The binder covered a mixed surface on an N-acetyltransferase from the bacterial candidate phyla: a helical stretch, the strands nearby, and loops bearing phenylalanines, prolines and arginines. The starting design was a helical minibinder of 80 residues. All structures and binding effects described here were computed, and none was measured.

Target sequence: MKVSGRAERMEALLVRDARQSDGSAVAAVTLSAYQEYAPLMPALWDAYRDNIVTTLAAPEPATQIVAEQGSRIVGAVLLYPVATDGDGRTPFPRPYPEVRLLAVAPAARGKGIGEALMRECIRRARRSGATTLALHTTDLMRAAMRLYTRMEFKREPELDFRPRPEVTIKGYVLDLQEGGSRGGKAMTRKQSAAARRNIEKAARAARSKRTIAHLPKKTRTALGKEGAKAAKRKRKTR

Starting binder sequence: MLKEKRELFKKLFKEHPEEVKEYLREIKEAAGDLEEWEEARDDFISWAKENATEEEAKLLPTEEDANDFIYVILMDYYGI

Modelled complex:
């Protein structure tokens, strides 16, 4: 009989919801995990770090999930729900649940903790009825990228955004329907396309209701070129 | 403060949801051209100044920190 009681007890990993008492530990682990990116984004780091701090202090509507080992928090992640237009509290639609701020304590890396946190996010997203799980990352975060690729996340350029012209935050998605759901939800690609079309339809409806026409008058008096750009974009989004 | 700027954005979004969405969409679509991106950014900030109270307008960025303001808003929008 092979017994690894000490190794199992010392390596027993508990993945659970964060408690209110975990706040300081989650902040410390998350900031320590992300500190290595500071030299790679010198113009953005202060704003990025401050965003992390603010987000962790009030994570709603995200579920905060932690990895605990030996009564210490060794990893954390946020799982955001789908955000629809009807809520009024979310600034914009989020068509899929989304992983944010995956963090593993530097001293605890290489032990599968990041993968365990991601599997829990996947499990919860499936249980909520989601067919797609999204995340964003940059090429600078190479270890995270290797994990996401190994877990079969795929590029989704429609989710990309640029917080600054020189920075692209790349969108990735995971198809959840093939992972074990028995449900009758077979049309994952079709549902994803429908969600994107719904977002685009809402944007076109806003423009056709003349909300945008009211905007160009003020924009044009500042710089005449801005009105032409807005009209050109409206034609392009067809 | 960053927290106060986020709360101002949430208020502007609640009061003017379609206009805020369109301004941020314009910024996202301008991302391939620095001049267009800066124009779209400044249009949003100018609009926000006209639709905020005088006290709230003190939270809106100057030209020097406008990128940090937009960064925070876009992080909330795209889940970064």
């Amino acid at each position: 009989m092979k017994v690894s009681g000490r190794a199992e007890r010392m390596e027993a990993l508990l993945v659970r919801d964060a408690r209110q008492s975990d706040g300081s530990a989650v902040a410390a682990v998350t900031l320590s995990a992300y500190q290595e990116y500071a030299p790679l984004m010198p113009a953005l780091w202060d704003a990025y770090r401050d965003n992390i701090v603010t987000t962790l202090a009030a994570p709603e509507p995200a579920t905060q999930i932690v990895a605990e080992q030996g009564s210490r928090i060794v990893g954390a992640v946020l799982l955001y729900p789908v955000a629809t237009d009807g809520d009024g509290r979310t600034p914009f639609p989020r068509p899929y649940p989304e992983v944010r701020l995956l963090a593993v304590a530097p001293a605890a890396r290489g032990k599968g903790i990041g993968e365990a946190l991601m599997r829990e996010c996947i499990r919860r997203a499936r249980r909520s009825g989601a067919t797609t799980l999204a995340l964003h990352t940059t090429d600078l975060m190479r270890a995270a990228m290797r994990l996401y690729t190994r877990m079969e996340f795929k590029r989704e350029p429609e989710l990309d955004f640029r917080p600054r012209p020189e920075v692209t935050i790349k969108g990735y998605v995971l198809d959840l329907q093939e992972g074990g759901s028995r449900g009758g939800k077979a049309m994952t690609r079709k549902q994803s396309a429908a969600a994107r079309r719904n977002i685009e339809k809402a944007a076109r409806a806003a423009r056709s209701k003349r909300t945008i026409a009211h905007l160009p008058k003020k924009t044009r008096t500042a710089l005449g070129k801005e009105g032409a750009k807005a009209a050109k974009r409206k034609r392009k989004t067809r | 403060m960053l927290k106060e700027k986020r709360e101002l954005f949430k208020k502007l979004f609640k009061e003017h949801p379609e206009e805020v969405k369109e301004y941020l969409r314009e910024i996202k679509e301008a991302a391939g051209d620095l001049e267009e991106w800066e124009e779209a950014r400044d249009d949003f900030i100018s609009w926000a100044k006209e639709n905020a109270t005088e006290e709230e307008a003190k939270l809106l960025p100057t030209e020097e920190d406008a990128n940090d303001f937009i960064y925070v808003i876009l992080m909330d929008y795209y889940g970064i």

Each variant was built on the running best, initially this starting design, and compared with it. Edits always refer to binder residues.

## Variant 1: L2Y

L2Y kept predicted affinity at about the baseline. In the binder's first helix, leucine had rested against target D50; tyrosine met target A47 instead as the pose shifted. One contact apparently substituted for another, and the edit was not kept.

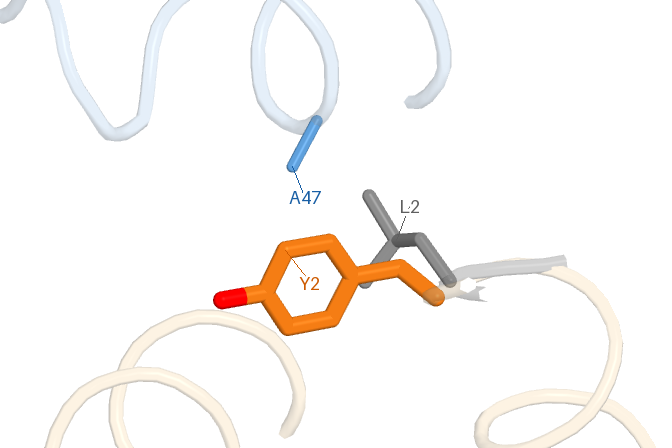
L2Y beside target A47, with the old side chain gray, the new one orange and target residues blue. Throughout, dashed lines are the polar contacts of just the one model drawn; the text follows the consensus of the predictions, so the two can differ.

## Variant 2: G79Q

Following G79Q, the modelled complex showed essentially unchanged binding. The glycine, in the binder's terminal loop, had made a backbone hydrogen bond to target R100. In a shifted pose, glutamine only grazed target Y80 and R100, suggesting that this bond was dispensable. The edit was set aside.

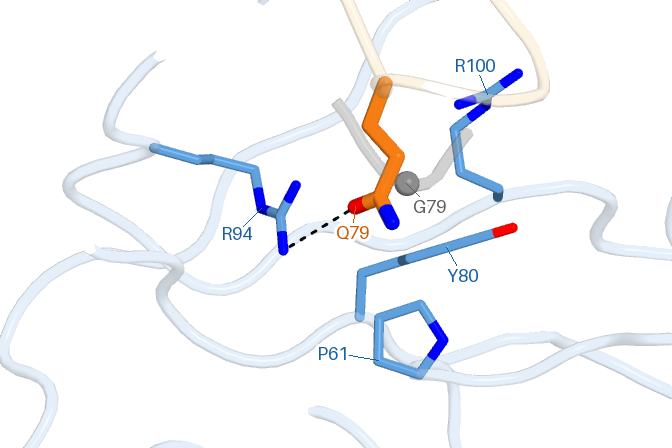
G79Q with target P61, Y80, R94 and R100.

## Variant 3: R6S

R6S had little effect on predicted binding. The arginine in helix 1 had leaned on target T54, whereas the short serine found no lasting partner and the binder moved. That contact seemed to contribute little at this stage, and arginine stayed.

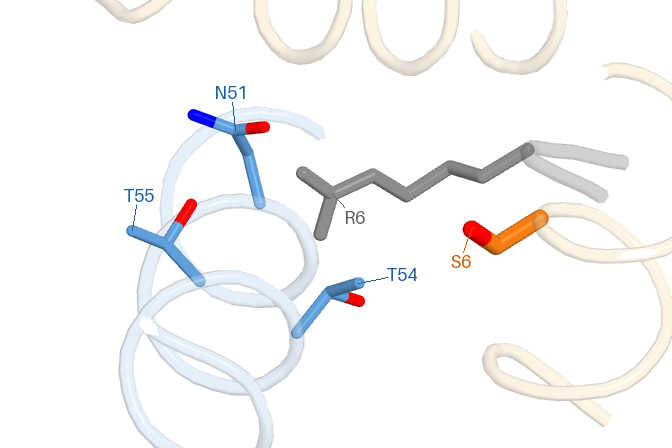
R6S with target N51, T54 and T55.

## Variant 4: A30R

In terms of computed binding, A30R was neither a gain nor a loss. The alanine in helix 2 had no stable target contact, and arginine brought a positive charge near target R220. Any repulsion may have been offset as the pose changed, with binder K28 reaching target F161 and binder M75 reaching target I169. The edit was not retained.

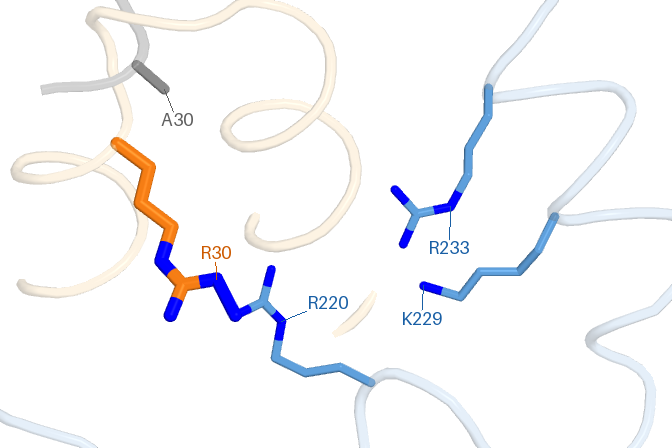
A30R with target R220, K229 and R233.

## Variant 5: L74F

Once L74F was made, the predicted interaction was greatly strengthened. Leucine in helix 5 had lain against target F161 and P163. Phenylalanine kept these and also reached target F92, its broad ring plausibly bridging the two target loops through aromatic and proline contacts.

The binder also resettled: its K28 hydrogen-bonded to the backbone of target D160, and its L34 and W37 met target R162. This variant became the running best.

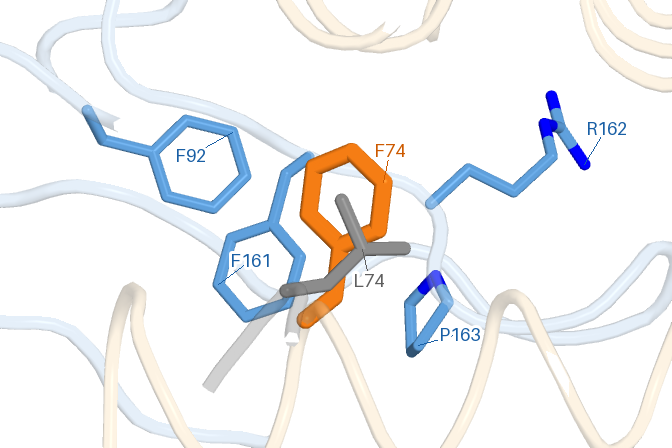
L74F with target F92, F161, R162 and P163.

## Variant 6: Y23L

Carrying Y23L, the binder formed a far weaker modelled interaction than the running best. Neither side chain at this helix 2 position touched the target consistently, but the pose moved and binder K28 lost its bond to target D160. The tyrosine may have supported the binder's own fold, and it was retained.

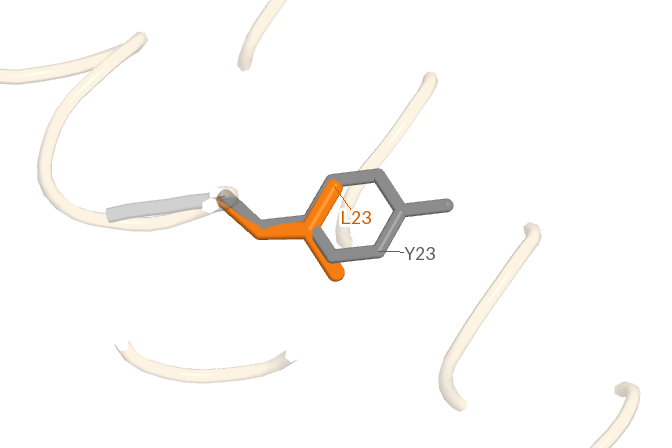
Y23L, with no target residue near enough to be drawn.

## Variant 7: L34W

Against the running best, L34W sharply lowered predicted affinity. Leucine in helix 3 had fitted against target R162 and P165; tryptophan lay against P165 and E166 instead. Binder K28 also lost its bonds to the backbone of target E158 and D160. The large ring probably displaced the binder along this loop, and the edit was dropped.

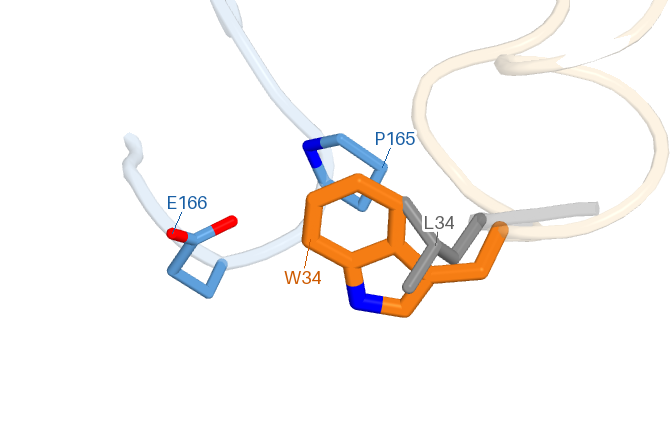
L34W with target P165 and E166.

## Variant 8: L24F

Following L24F, the complex showed impaired binding in the model. Leucine in helix 2 had touched target P91 and F92, but phenylalanine kept only F92. Hydrogen bonds from binder Y71 to target P163 and from binder D76 to target N51 also disappeared. A branched side chain seemed to fit here better than a flat ring, so leucine stayed.

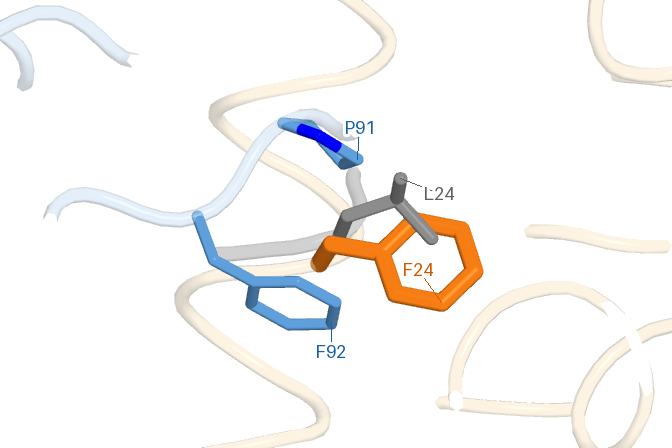
L24F with target P91 and F92.

## Variant 9: M75S

When introduced into helix 5, M75S left predicted binding about the same. Methionine had nestled among target Y48, F161, P163 and I169, while the serine residue offered only a backbone hydrogen bond to target N51. In the shifted pose, binder I73 reached target F92 and binder I80 reached target I169, perhaps compensating. The running best stood.

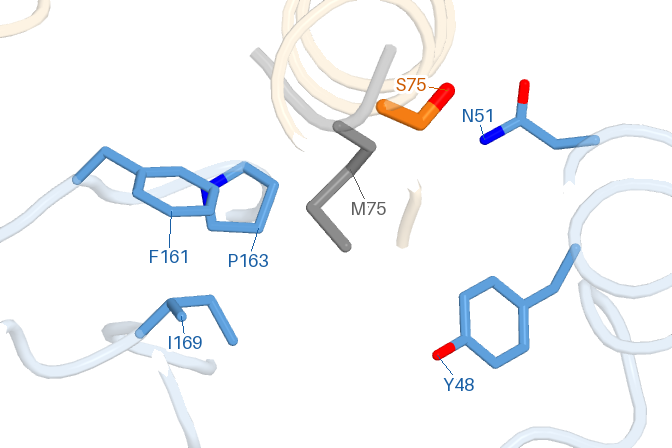
M75S with target Y48, N51, F161, P163 and I169.

## Variant 10: L2Y and Y77N

In terms of predicted binding, L2Y with Y77N was an improvement over the running best. Position 2 touched target A47 before and after. In helix 5, asparagine kept the contacts of Y77 with target P91 and F92 but gave up T90, while binder I80 gained target T137, M141 and I169.

The smaller residue may have let the binder's tail settle. L2Y alone had been neutral, but in an earlier background, so neither edit could take sole credit. Both were carried forward.

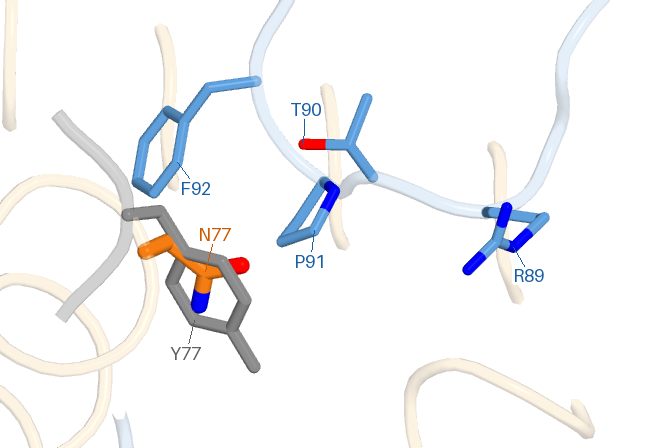
Y77N with target R89, T90, P91 and F92.

## Variant 11: M75W

Once M75W was made, the computed interaction was severely undermined. Tryptophan exchanged methionine's contact with target F161 for I169 and lost the backbone hydrogen bond to target N51 as the pose changed. Since serine had been tolerated, this site apparently accepted a smaller residue more readily than a bulky, rigid one. Methionine remained.

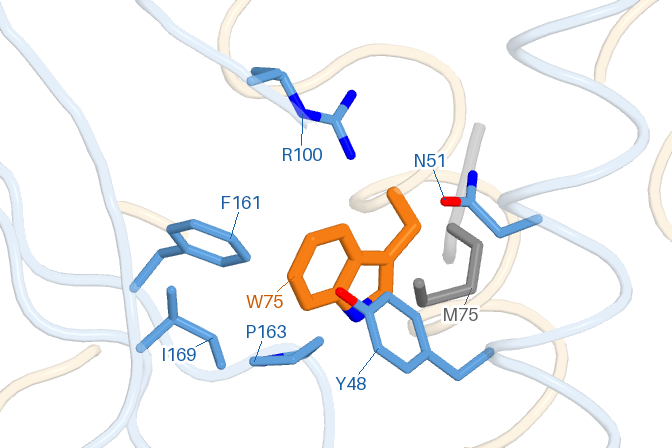
M75W with target Y48, N51, R100, F161, P163 and I169.

## Variant 12: Y71D

Carrying Y71D, the binder was predicted to bind much more weakly. Tyrosine in helix 5 had spanned target A47, P163 and R164, with a backbone-to-backbone hydrogen bond to P163. Aspartate formed a salt bridge with R164 but lost P163 altogether, and the binder shifted. The charge pair evidently could not replace the ring's fit, and the edit was discarded.

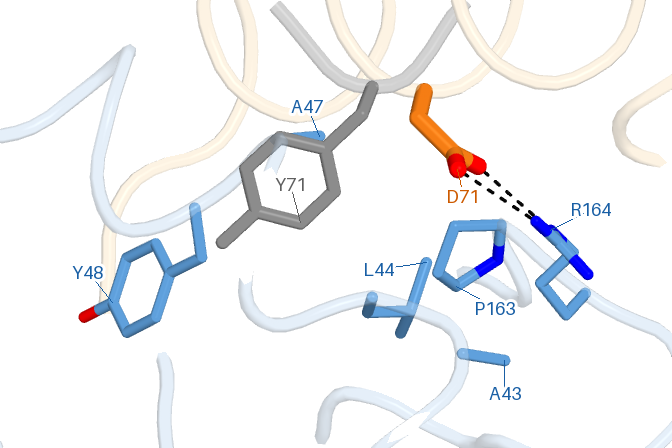
Y71D with target A43, L44, A47, Y48, P163 and R164.

## Variant 13: E22R

With the running best as the baseline, E22R greatly lowered expected affinity. Neither residue at this helix 2 position held a stable target contact. The pose changed and binder K21 gained a salt bridge to target D85, but the contacts did not explain the loss. Glutamate was kept.

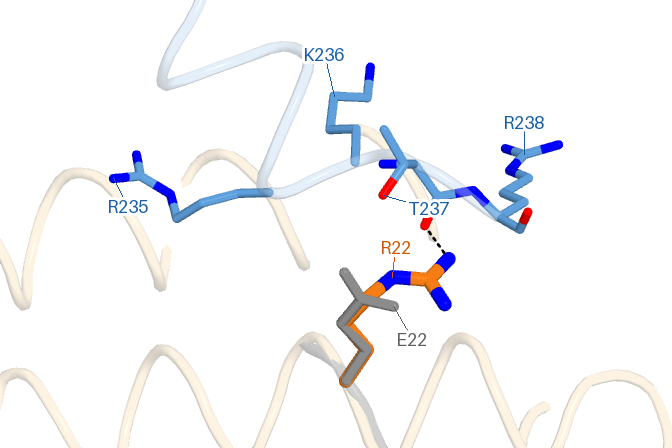
E22R with target R235, K236, T237 and R238.

## Variant 14: R41M and D76L

Following R41M and D76L, the modelled complex showed heavily impaired binding. In helix 3, position 41 lost a glancing contact with target P165. In helix 5, aspartate's hydrogen bond to target N51 gave way to leucine brushing target T90, P91 and F92 in an altered pose. Losing that polar link may have mattered, but the edits were not separated, and neither was kept.

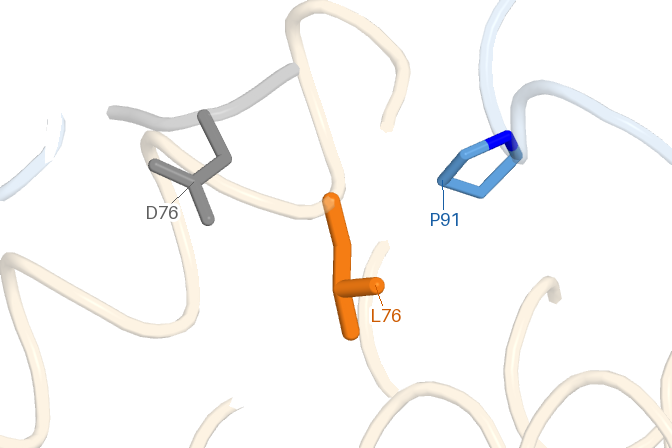
D76L with target P91.

## Variant 15: E35W

Introducing E35W greatly impaired predicted binding. The glutamate in helix 3 had no persistent target partner, yet with tryptophan the binder could not be placed reliably at all. The cause therefore remained uncertain, and the edit was dropped.

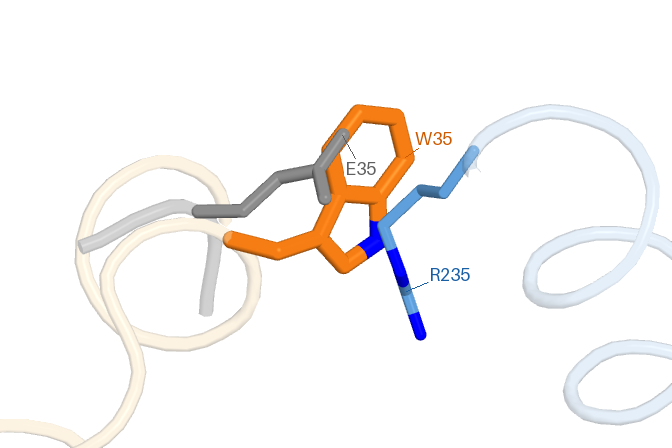
E35W overlaid on the earlier design's pose, with target R235.

## Variant 16: K28Y and E39K

In terms of computed binding, K28Y with E39K was a large step backward. Tyrosine in helix 2 preserved lysine's contacts with target D160 and F161 but lost the bond to the E158 backbone. In helix 3, position 39 lost its faint contact with target R220. Lysine's flexible amine probably suited backbone carbonyls better, though the charge reversal could also have been responsible. Neither edit was retained.

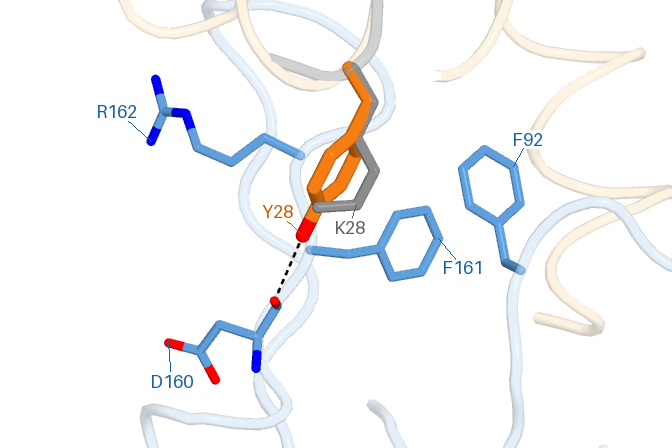
K28Y with target F92, D160, F161 and R162.

## Variant 17: Y78L

Once Y78L was made, the predicted interaction was strengthened. Leucine in helix 5 kept tyrosine's contacts with target F92 and F161, while giving up target H136 and a backbone hydrogen bond to target R100. A compact nonpolar side chain may have fitted the phenylalanines more comfortably. The edit was kept.

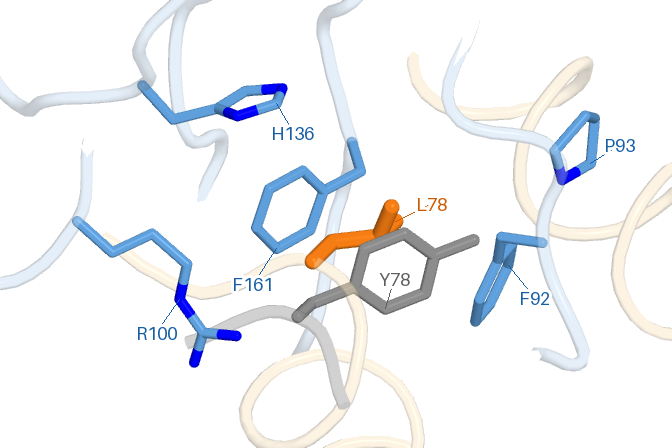
Y78L with target F92, P93, R100, H136 and F161.

## The resulting design

The overall best carried L2Y, L74F, Y77N and Y78L. It was predicted to bind far better than the starting design, with a confidently modelled interface.

Final binder sequence: MYKEKRELFKKLFKEHPEEVKEYLREIKEAAGDLEEWEEARDDFISWAKENATEEEAKLLPTEEDANDFIYVIFMDNLGI

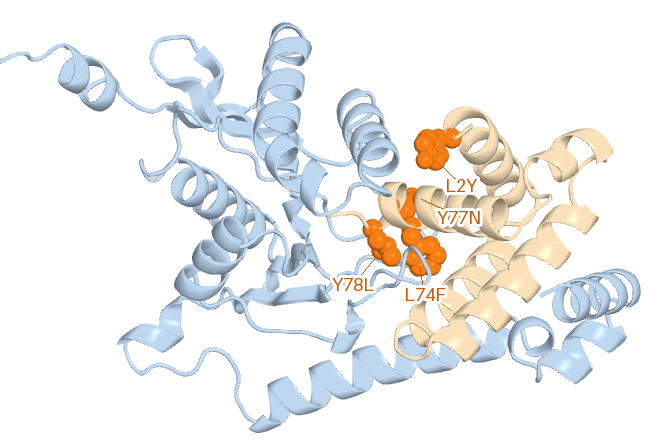
The final complex, with the target pale blue, the binder pale orange and side chains differing from the start as orange spheres.

## What the target wanted

The predictions favored a nonpolar center against target F92, F161 and P163, supplied by binder helix 5: phenylalanine at 74, leucine at 78 and tyrosine at 71. Around it, they favored binder leucines at 24 and 34, methionine or a small residue at 75, and asparagine at 77 alongside tyrosine at 2. Binder K28, bonded to the target backbone, and D76, bonded to target N51, appeared worth preserving, although each was changed only in a pair.

The predictions disfavored larger rings at binder positions 24, 34 and 75, and trading the ring at 71 for a salt bridge. They also warned against treating binder positions 22, 23 and 35 as free to change, since edits there were costly even though the original residues had no stable target contact at the time.